The target is the flavodoxin-like domain-containing protein from Berkelbacteria bacterium GW2011_GWE1_39_12.

Target sequence: MKSLIVYDSAFGNTKLIAEKIAVIIDAKIVQARVFKKSDLEGIELLIVGSPIRGWRPSDNTAAFLDSLNEKDLDGIKATSFDTRVKLFIHGDAMGKMANSLRSAGAEIFVEPMPFYVAGPQQSPHLLDDELEKAIEWARAIKAKV

Starting minibinder sequence: NPYLEEVENMDEKGVAEAFSDMANSPELSKKARKEIKKMGKKAKKSSLKEAKKILREAFKKFL

All structures and binding effects described here are computed, and none has been measured.

The first variant, E17N/D21G in the binder's second helix, reads as a predicted loss in affinity. In the starting design, E17 forms salt bridges with target R56 and K96, and D21 hydrogen-bonds to target W55. The variant cannot be placed reliably, but removing both carboxylates and putting a flexible glycine in a helix are plausible costs. The starting design remains the baseline.

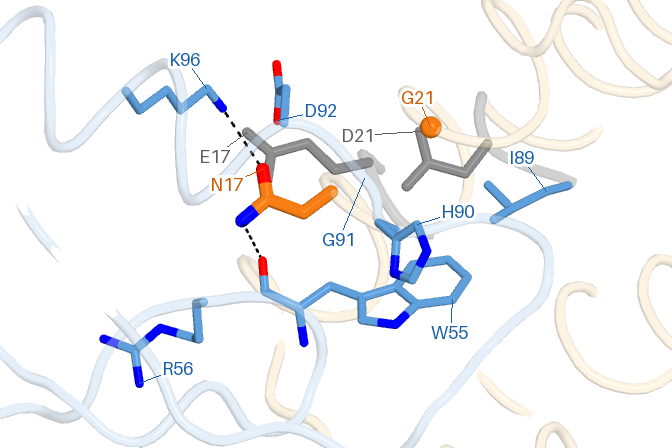
E17N/D21G near target W55, R56 and K96, with old side chains gray, new ones orange and target residues blue. The close-ups each come from a single predicted structure, whose polar contacts are dashed; the discussion ignores those that don't recur across predictions.

E6V/K13R in the binder is expected to raise affinity, and becomes the baseline. In the first helix, position 6 trades a hydrogen bond to the backbone of target G54 for hydrophobic packing against W55. Position 13 stays positive and still lies against target R56. Binder Y3 gains a hydrogen bond to the target's F88 backbone, while binder D11 loses its salt bridge to R56. Neither mutation can be credited alone.

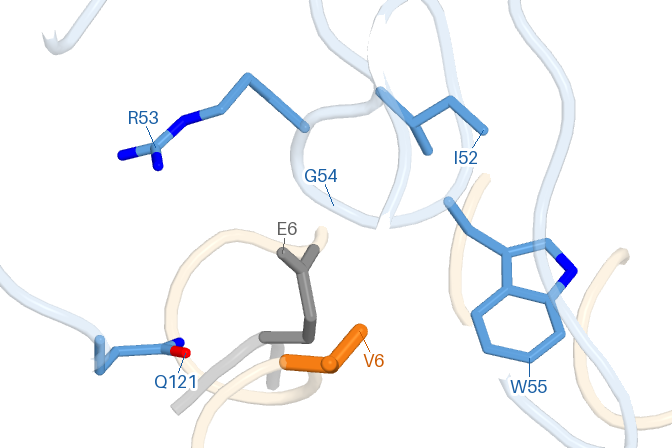
E6V beside target G54 and W55.

For E17D, predicted affinity shows no real departure from the baseline, so E17 stays. The shorter acid gives up packing against target R56 but still pairs with R56 and K96, which may be enough to preserve its contribution.

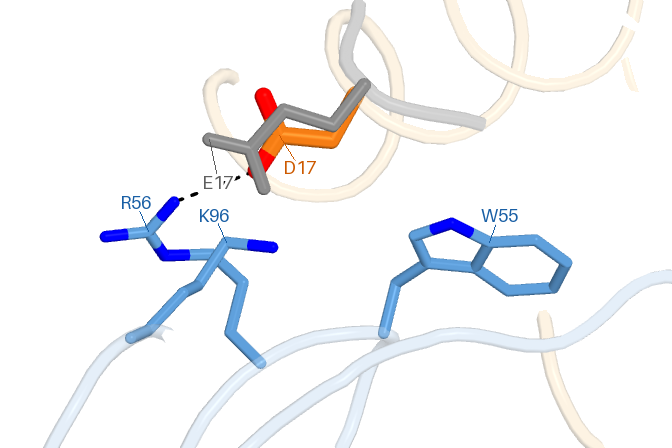
E17D with target R56 and K96.

The computed consequence of Y3F/E5D/G14P/F59W for complex formation is a large loss, and no dependable pose emerges. Phenylalanine lacks the hydroxyl with which Y3 can bond to the backbone of target F88 and I89, and E5D shortens a side chain resting on target Q121. Proline may distort the second helix, and W59 may crowd target W55. These possible costs cannot be separated.

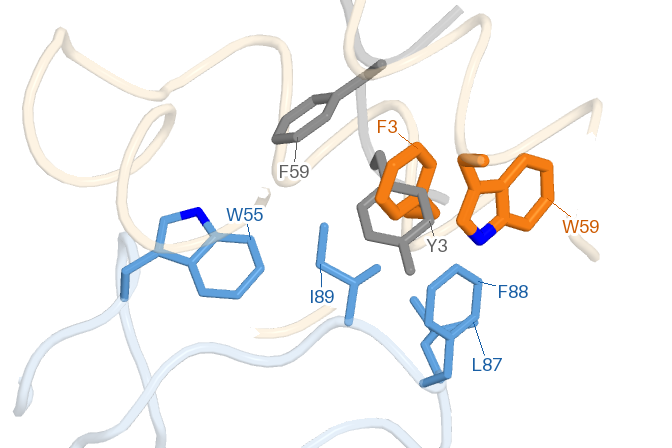
Y3F and F59W around target W55, L87, F88 and I89.

In terms of predicted binding, M10F is a large step backward. This loop methionine nestles against target G54 and W55. The variant has no trustworthy bound model, which suggests that a rigid ring cannot fit where the flexible chain does.

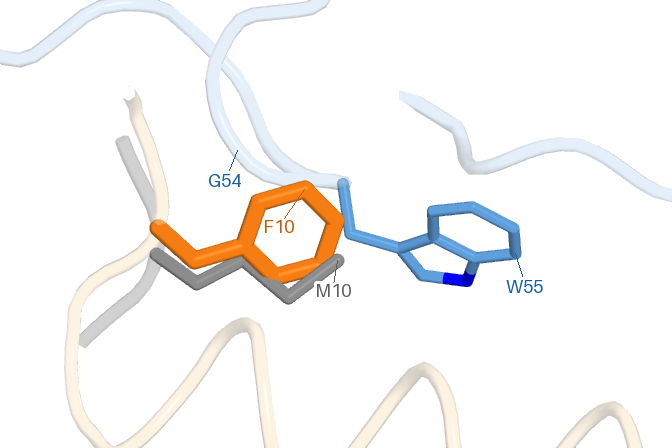
M10F next to target G54 and W55.

With E27Q/L63M, the modelled complex seems more tightly bound, and both mutations are carried forward. Loop residue 27 still rests on target F88, while the binder's terminal residue 63 keeps target I89 and leaves F88. Removing a negative charge beside this hydrophobic loop may help, though that change is not isolated.

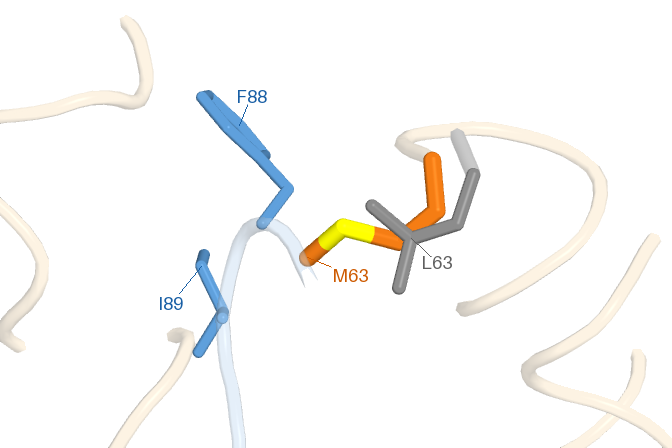
L63M by target F88 and I89.

My read on N9F is probably no real difference in predicted affinity, so the baseline stands. At the end of the first helix, a hydrogen bond to target R53 gives way to aromatic packing on the same arginine, apparently an even trade.

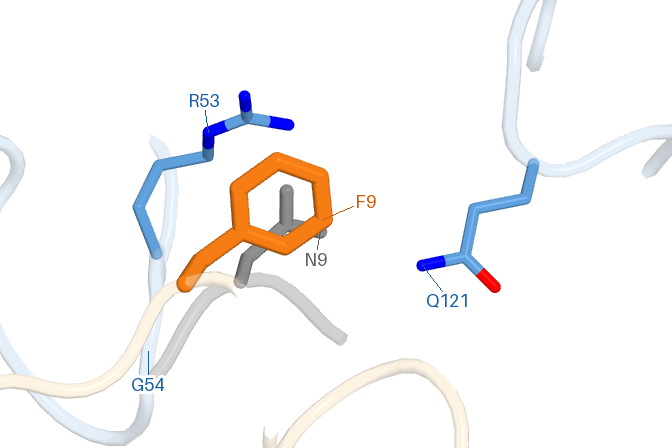
N9F with target R53, G54 and Q121.

E5R/R13P is expected to lower affinity sharply. The new side chains still touch target Q121 and R56, respectively, and binder E17 merely loses its packing on R56, so the contacts explain little. Proline, which lacks a backbone amide hydrogen, may disturb the second helix, or the charge reversal at position 5 may be costly.

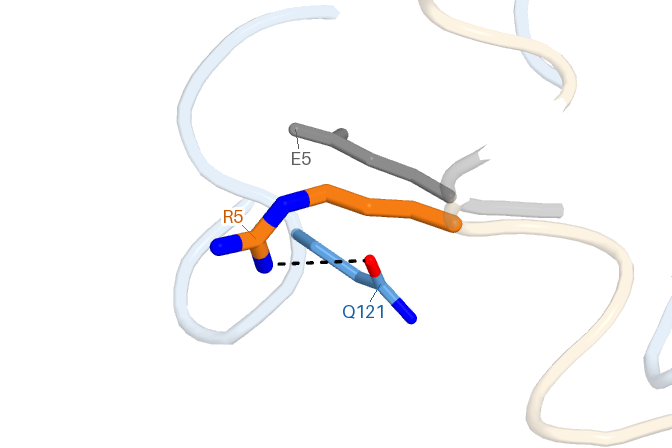
E5R beside target Q121.

For N9F/M63L, computed affinity stays level with the baseline, and the pair is set aside. F9 replaces the hydrogen bond to target R53 with packing on R53 and Q121, and L63 reaches target F88 as well as I89. Broader contact brings no evident benefit here.

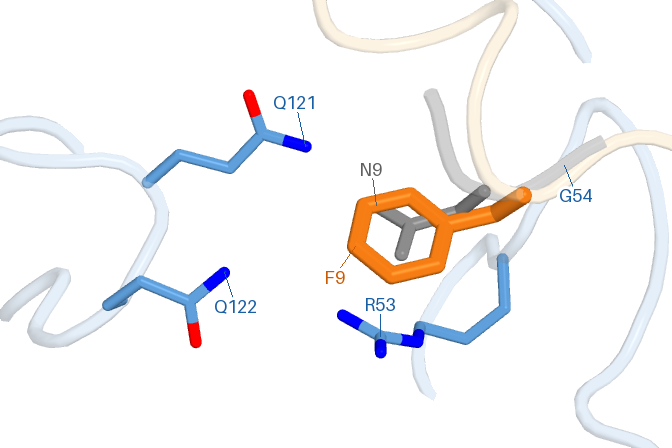
N9F among target R53, Q121 and Q122.

M10N/R13K/E17H/M63H brings a large predicted loss in complex formation. With no reliable pose, only the old contacts offer clues. Polar residues replace the methionines that cover target G54, W55 and I89, and histidine removes the acid facing R56 and K96. Of the mutations, R13K is chemically the mildest.

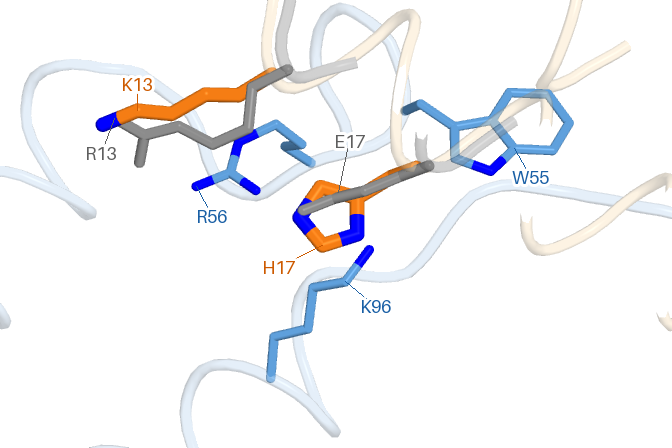
R13K and E17H laid onto the baseline's pose, near target W55, R56 and K96.

For modelled binding, M63W is a major setback. Tryptophan touches both target F88 and I89, but I89 loses binder L28 and picks up binder M22 instead. The bulky ring may upset packing in a space that accommodates leucine or methionine.

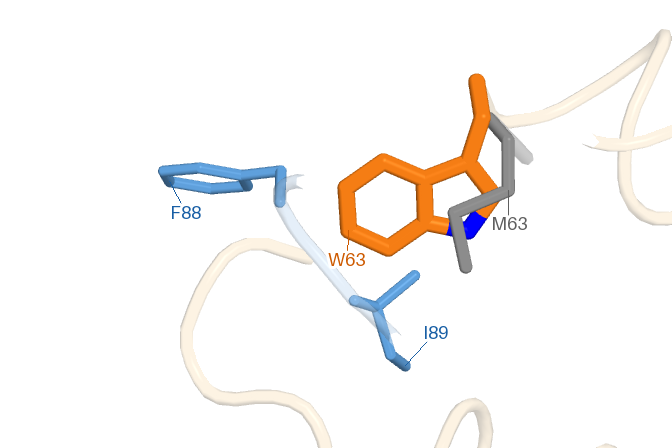
M63W beside target F88 and I89.

With V6E/N9F/E17D/M63L, the complex is predicted to be more tightly bound, making this the baseline. E6 gives up packing on target W55 to hydrogen-bond to the backbone of G54 and W55. F9 lies against target R53, D17 keeps the salt bridges to R56 and K96, and residue 63 shifts from target I89 to F88. N9F/M63L and E17D are neutral in earlier variants, which makes V6E a candidate, but the gain may depend on the combination.

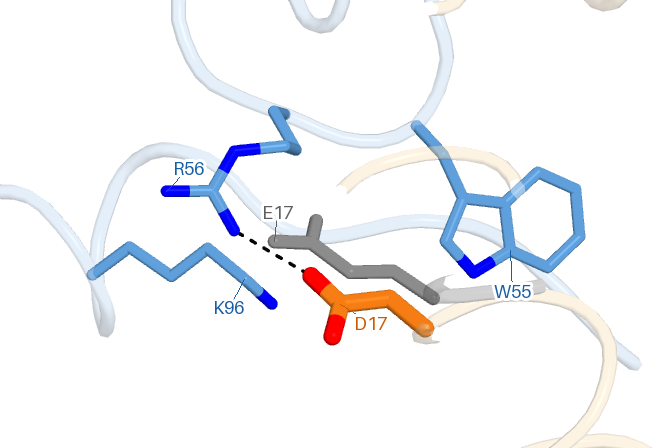
E17D near target W55, R56 and K96.

I read S25N/L63P as a large loss in predicted affinity. Loop residue 25 adds target F88 to its contact with I89, but P63 has no lasting hold on the target, and binder L28 slips off I89. A polar amide may be a poor substitute for leucine packing on this hydrophobic patch.

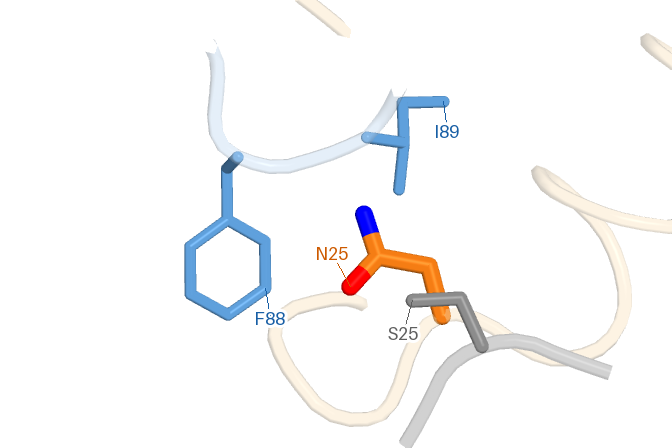
S25N alongside target F88 and I89.

M22F/S25N/L28V/L63G is expected to reduce affinity greatly. F22 and N25 stay on target I89, the shorter V28 moves from I89 to F88, and G63 only grazes F88. Thinner aliphatic cover is again a plausible cause, although this variant and the previous one also share S25N.

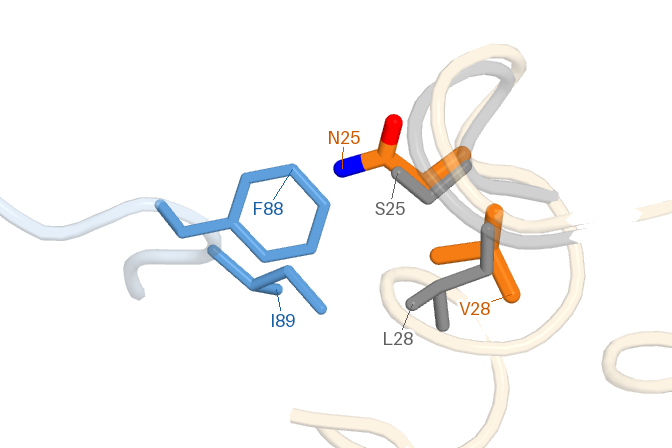
L28V and S25N around target F88 and I89.

For E5Y/E12D, predicted affinity improves on the baseline, and both mutations are kept. From the first helix, the tyrosine spans target Q121 and Q122, where glutamate reaches only Q121. Position 12 makes no persistent target contact with either acid. The contacts point to Y5, though an indirect effect of D12 remains possible.

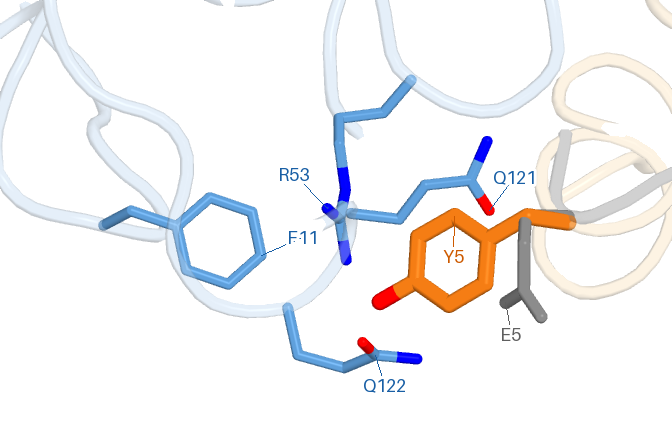
E5Y with target F11, R53, Q121 and Q122.

The modelled effect of D17E on complex formation is a loss, so D17 stays. Glutamate keeps the salt bridge to target K96 but loses R56, and binder Y5 loses target Q122. Since the acids perform alike in an earlier baseline, the preference for the shorter one seems to depend on the surrounding residues.

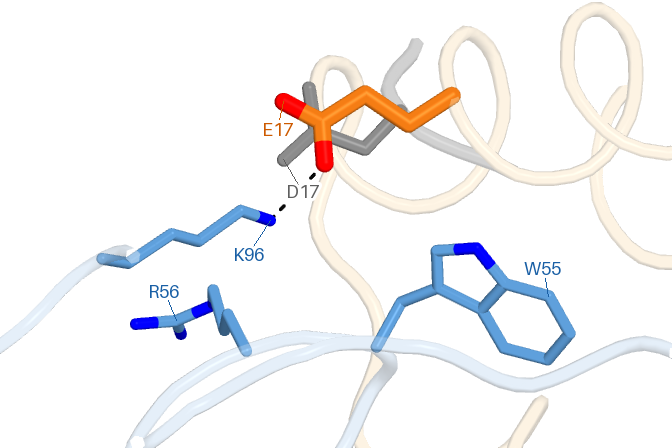
D17E near target R56 and K96.

In terms of computed binding, Y3L/D17Q is neither a gain nor a loss, and is not adopted. L3 keeps the packing on target W55, L87 and I89 without tyrosine's hydrogen bonds. Q17 trades its salt bridges for contact with W55, and binder R13 leaves target R56. Relief of that like-charge contact may offset the lost polar interactions.

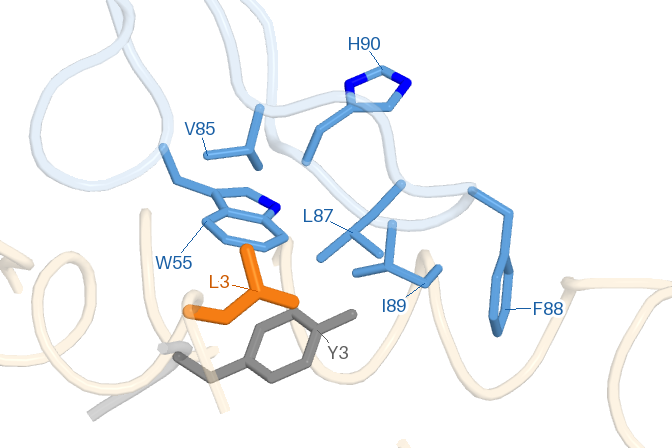
Y3L among target W55, L87, F88 and I89.

With Q27K, the predicted complex seems tighter, and the mutation joins the baseline. Lysine, like glutamine, lies against target F88 and hydrogen-bonds to its backbone, while binder L28 loses contact with F88. These contacts do not account for the gain.

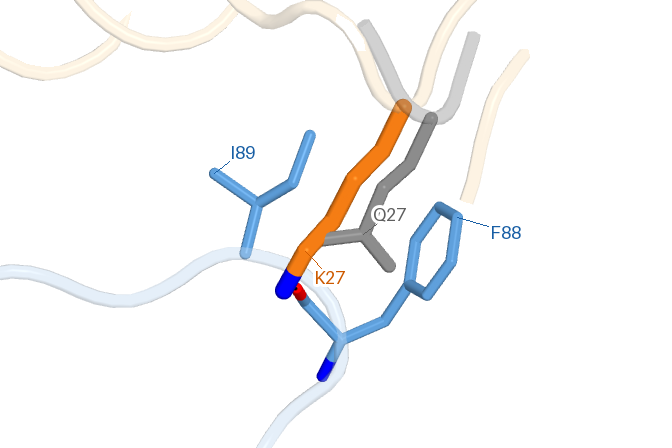
Q27K beside target F88 and I89.

The best design overall carries E5Y/N9F/E12D/K13R/E17D/E27K relative to the start. It is predicted to bind far better, with a confidently modelled interface.

Final sequence: NPYLYEVEFMDDRGVADAFSDMANSPKLSKKARKEIKKMGKKAKKSSLKEAKKILREAFKKFL

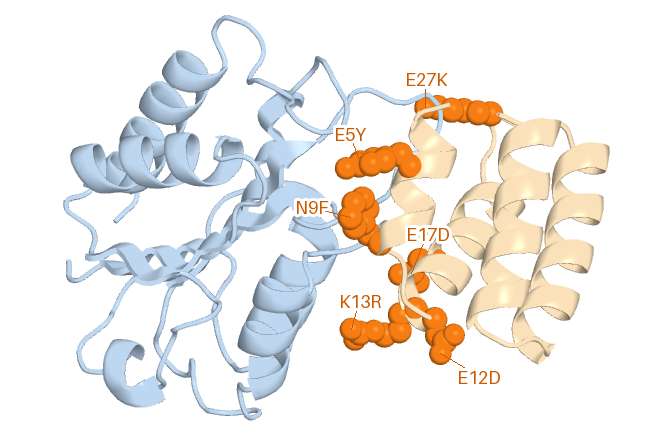
The whole final complex, with the target pale blue, the binder pale orange and side chains that differ from the start as orange spheres.

The predictions favor a binder that surrounds target W55 and covers the hydrophobic L87, F88 and I89 loop. Binder Y3, M10, A18 and F59 pack around W55, and D21 hydrogen-bonds to it. Binder P2, Y3, S25, L28 and L63 line the loop, with leucine or methionine suited to position 63 and lysine preferred over glutamine at 27. Hydrophobic packing may matter more than hydrogen bonding at position 3.

Around that core, the models favor glutamate at binder position 6 for the target's G54 and W55 backbone, and probably tyrosine at 5 beside target Q121. Aspartate at 17 suits target R56 and K96, although glutamine is tolerated together with Y3L. Position 9 accepts either an amide or an aromatic ring against target R53.

The clearest things to avoid are phenylalanine at binder position 10 and tryptophan at 63, each a large predicted loss by itself. Proline at 13, 14 or 63, glycine at 21 or 63, and asparagine at 25 are also suspect, though each appears only alongside other mutations.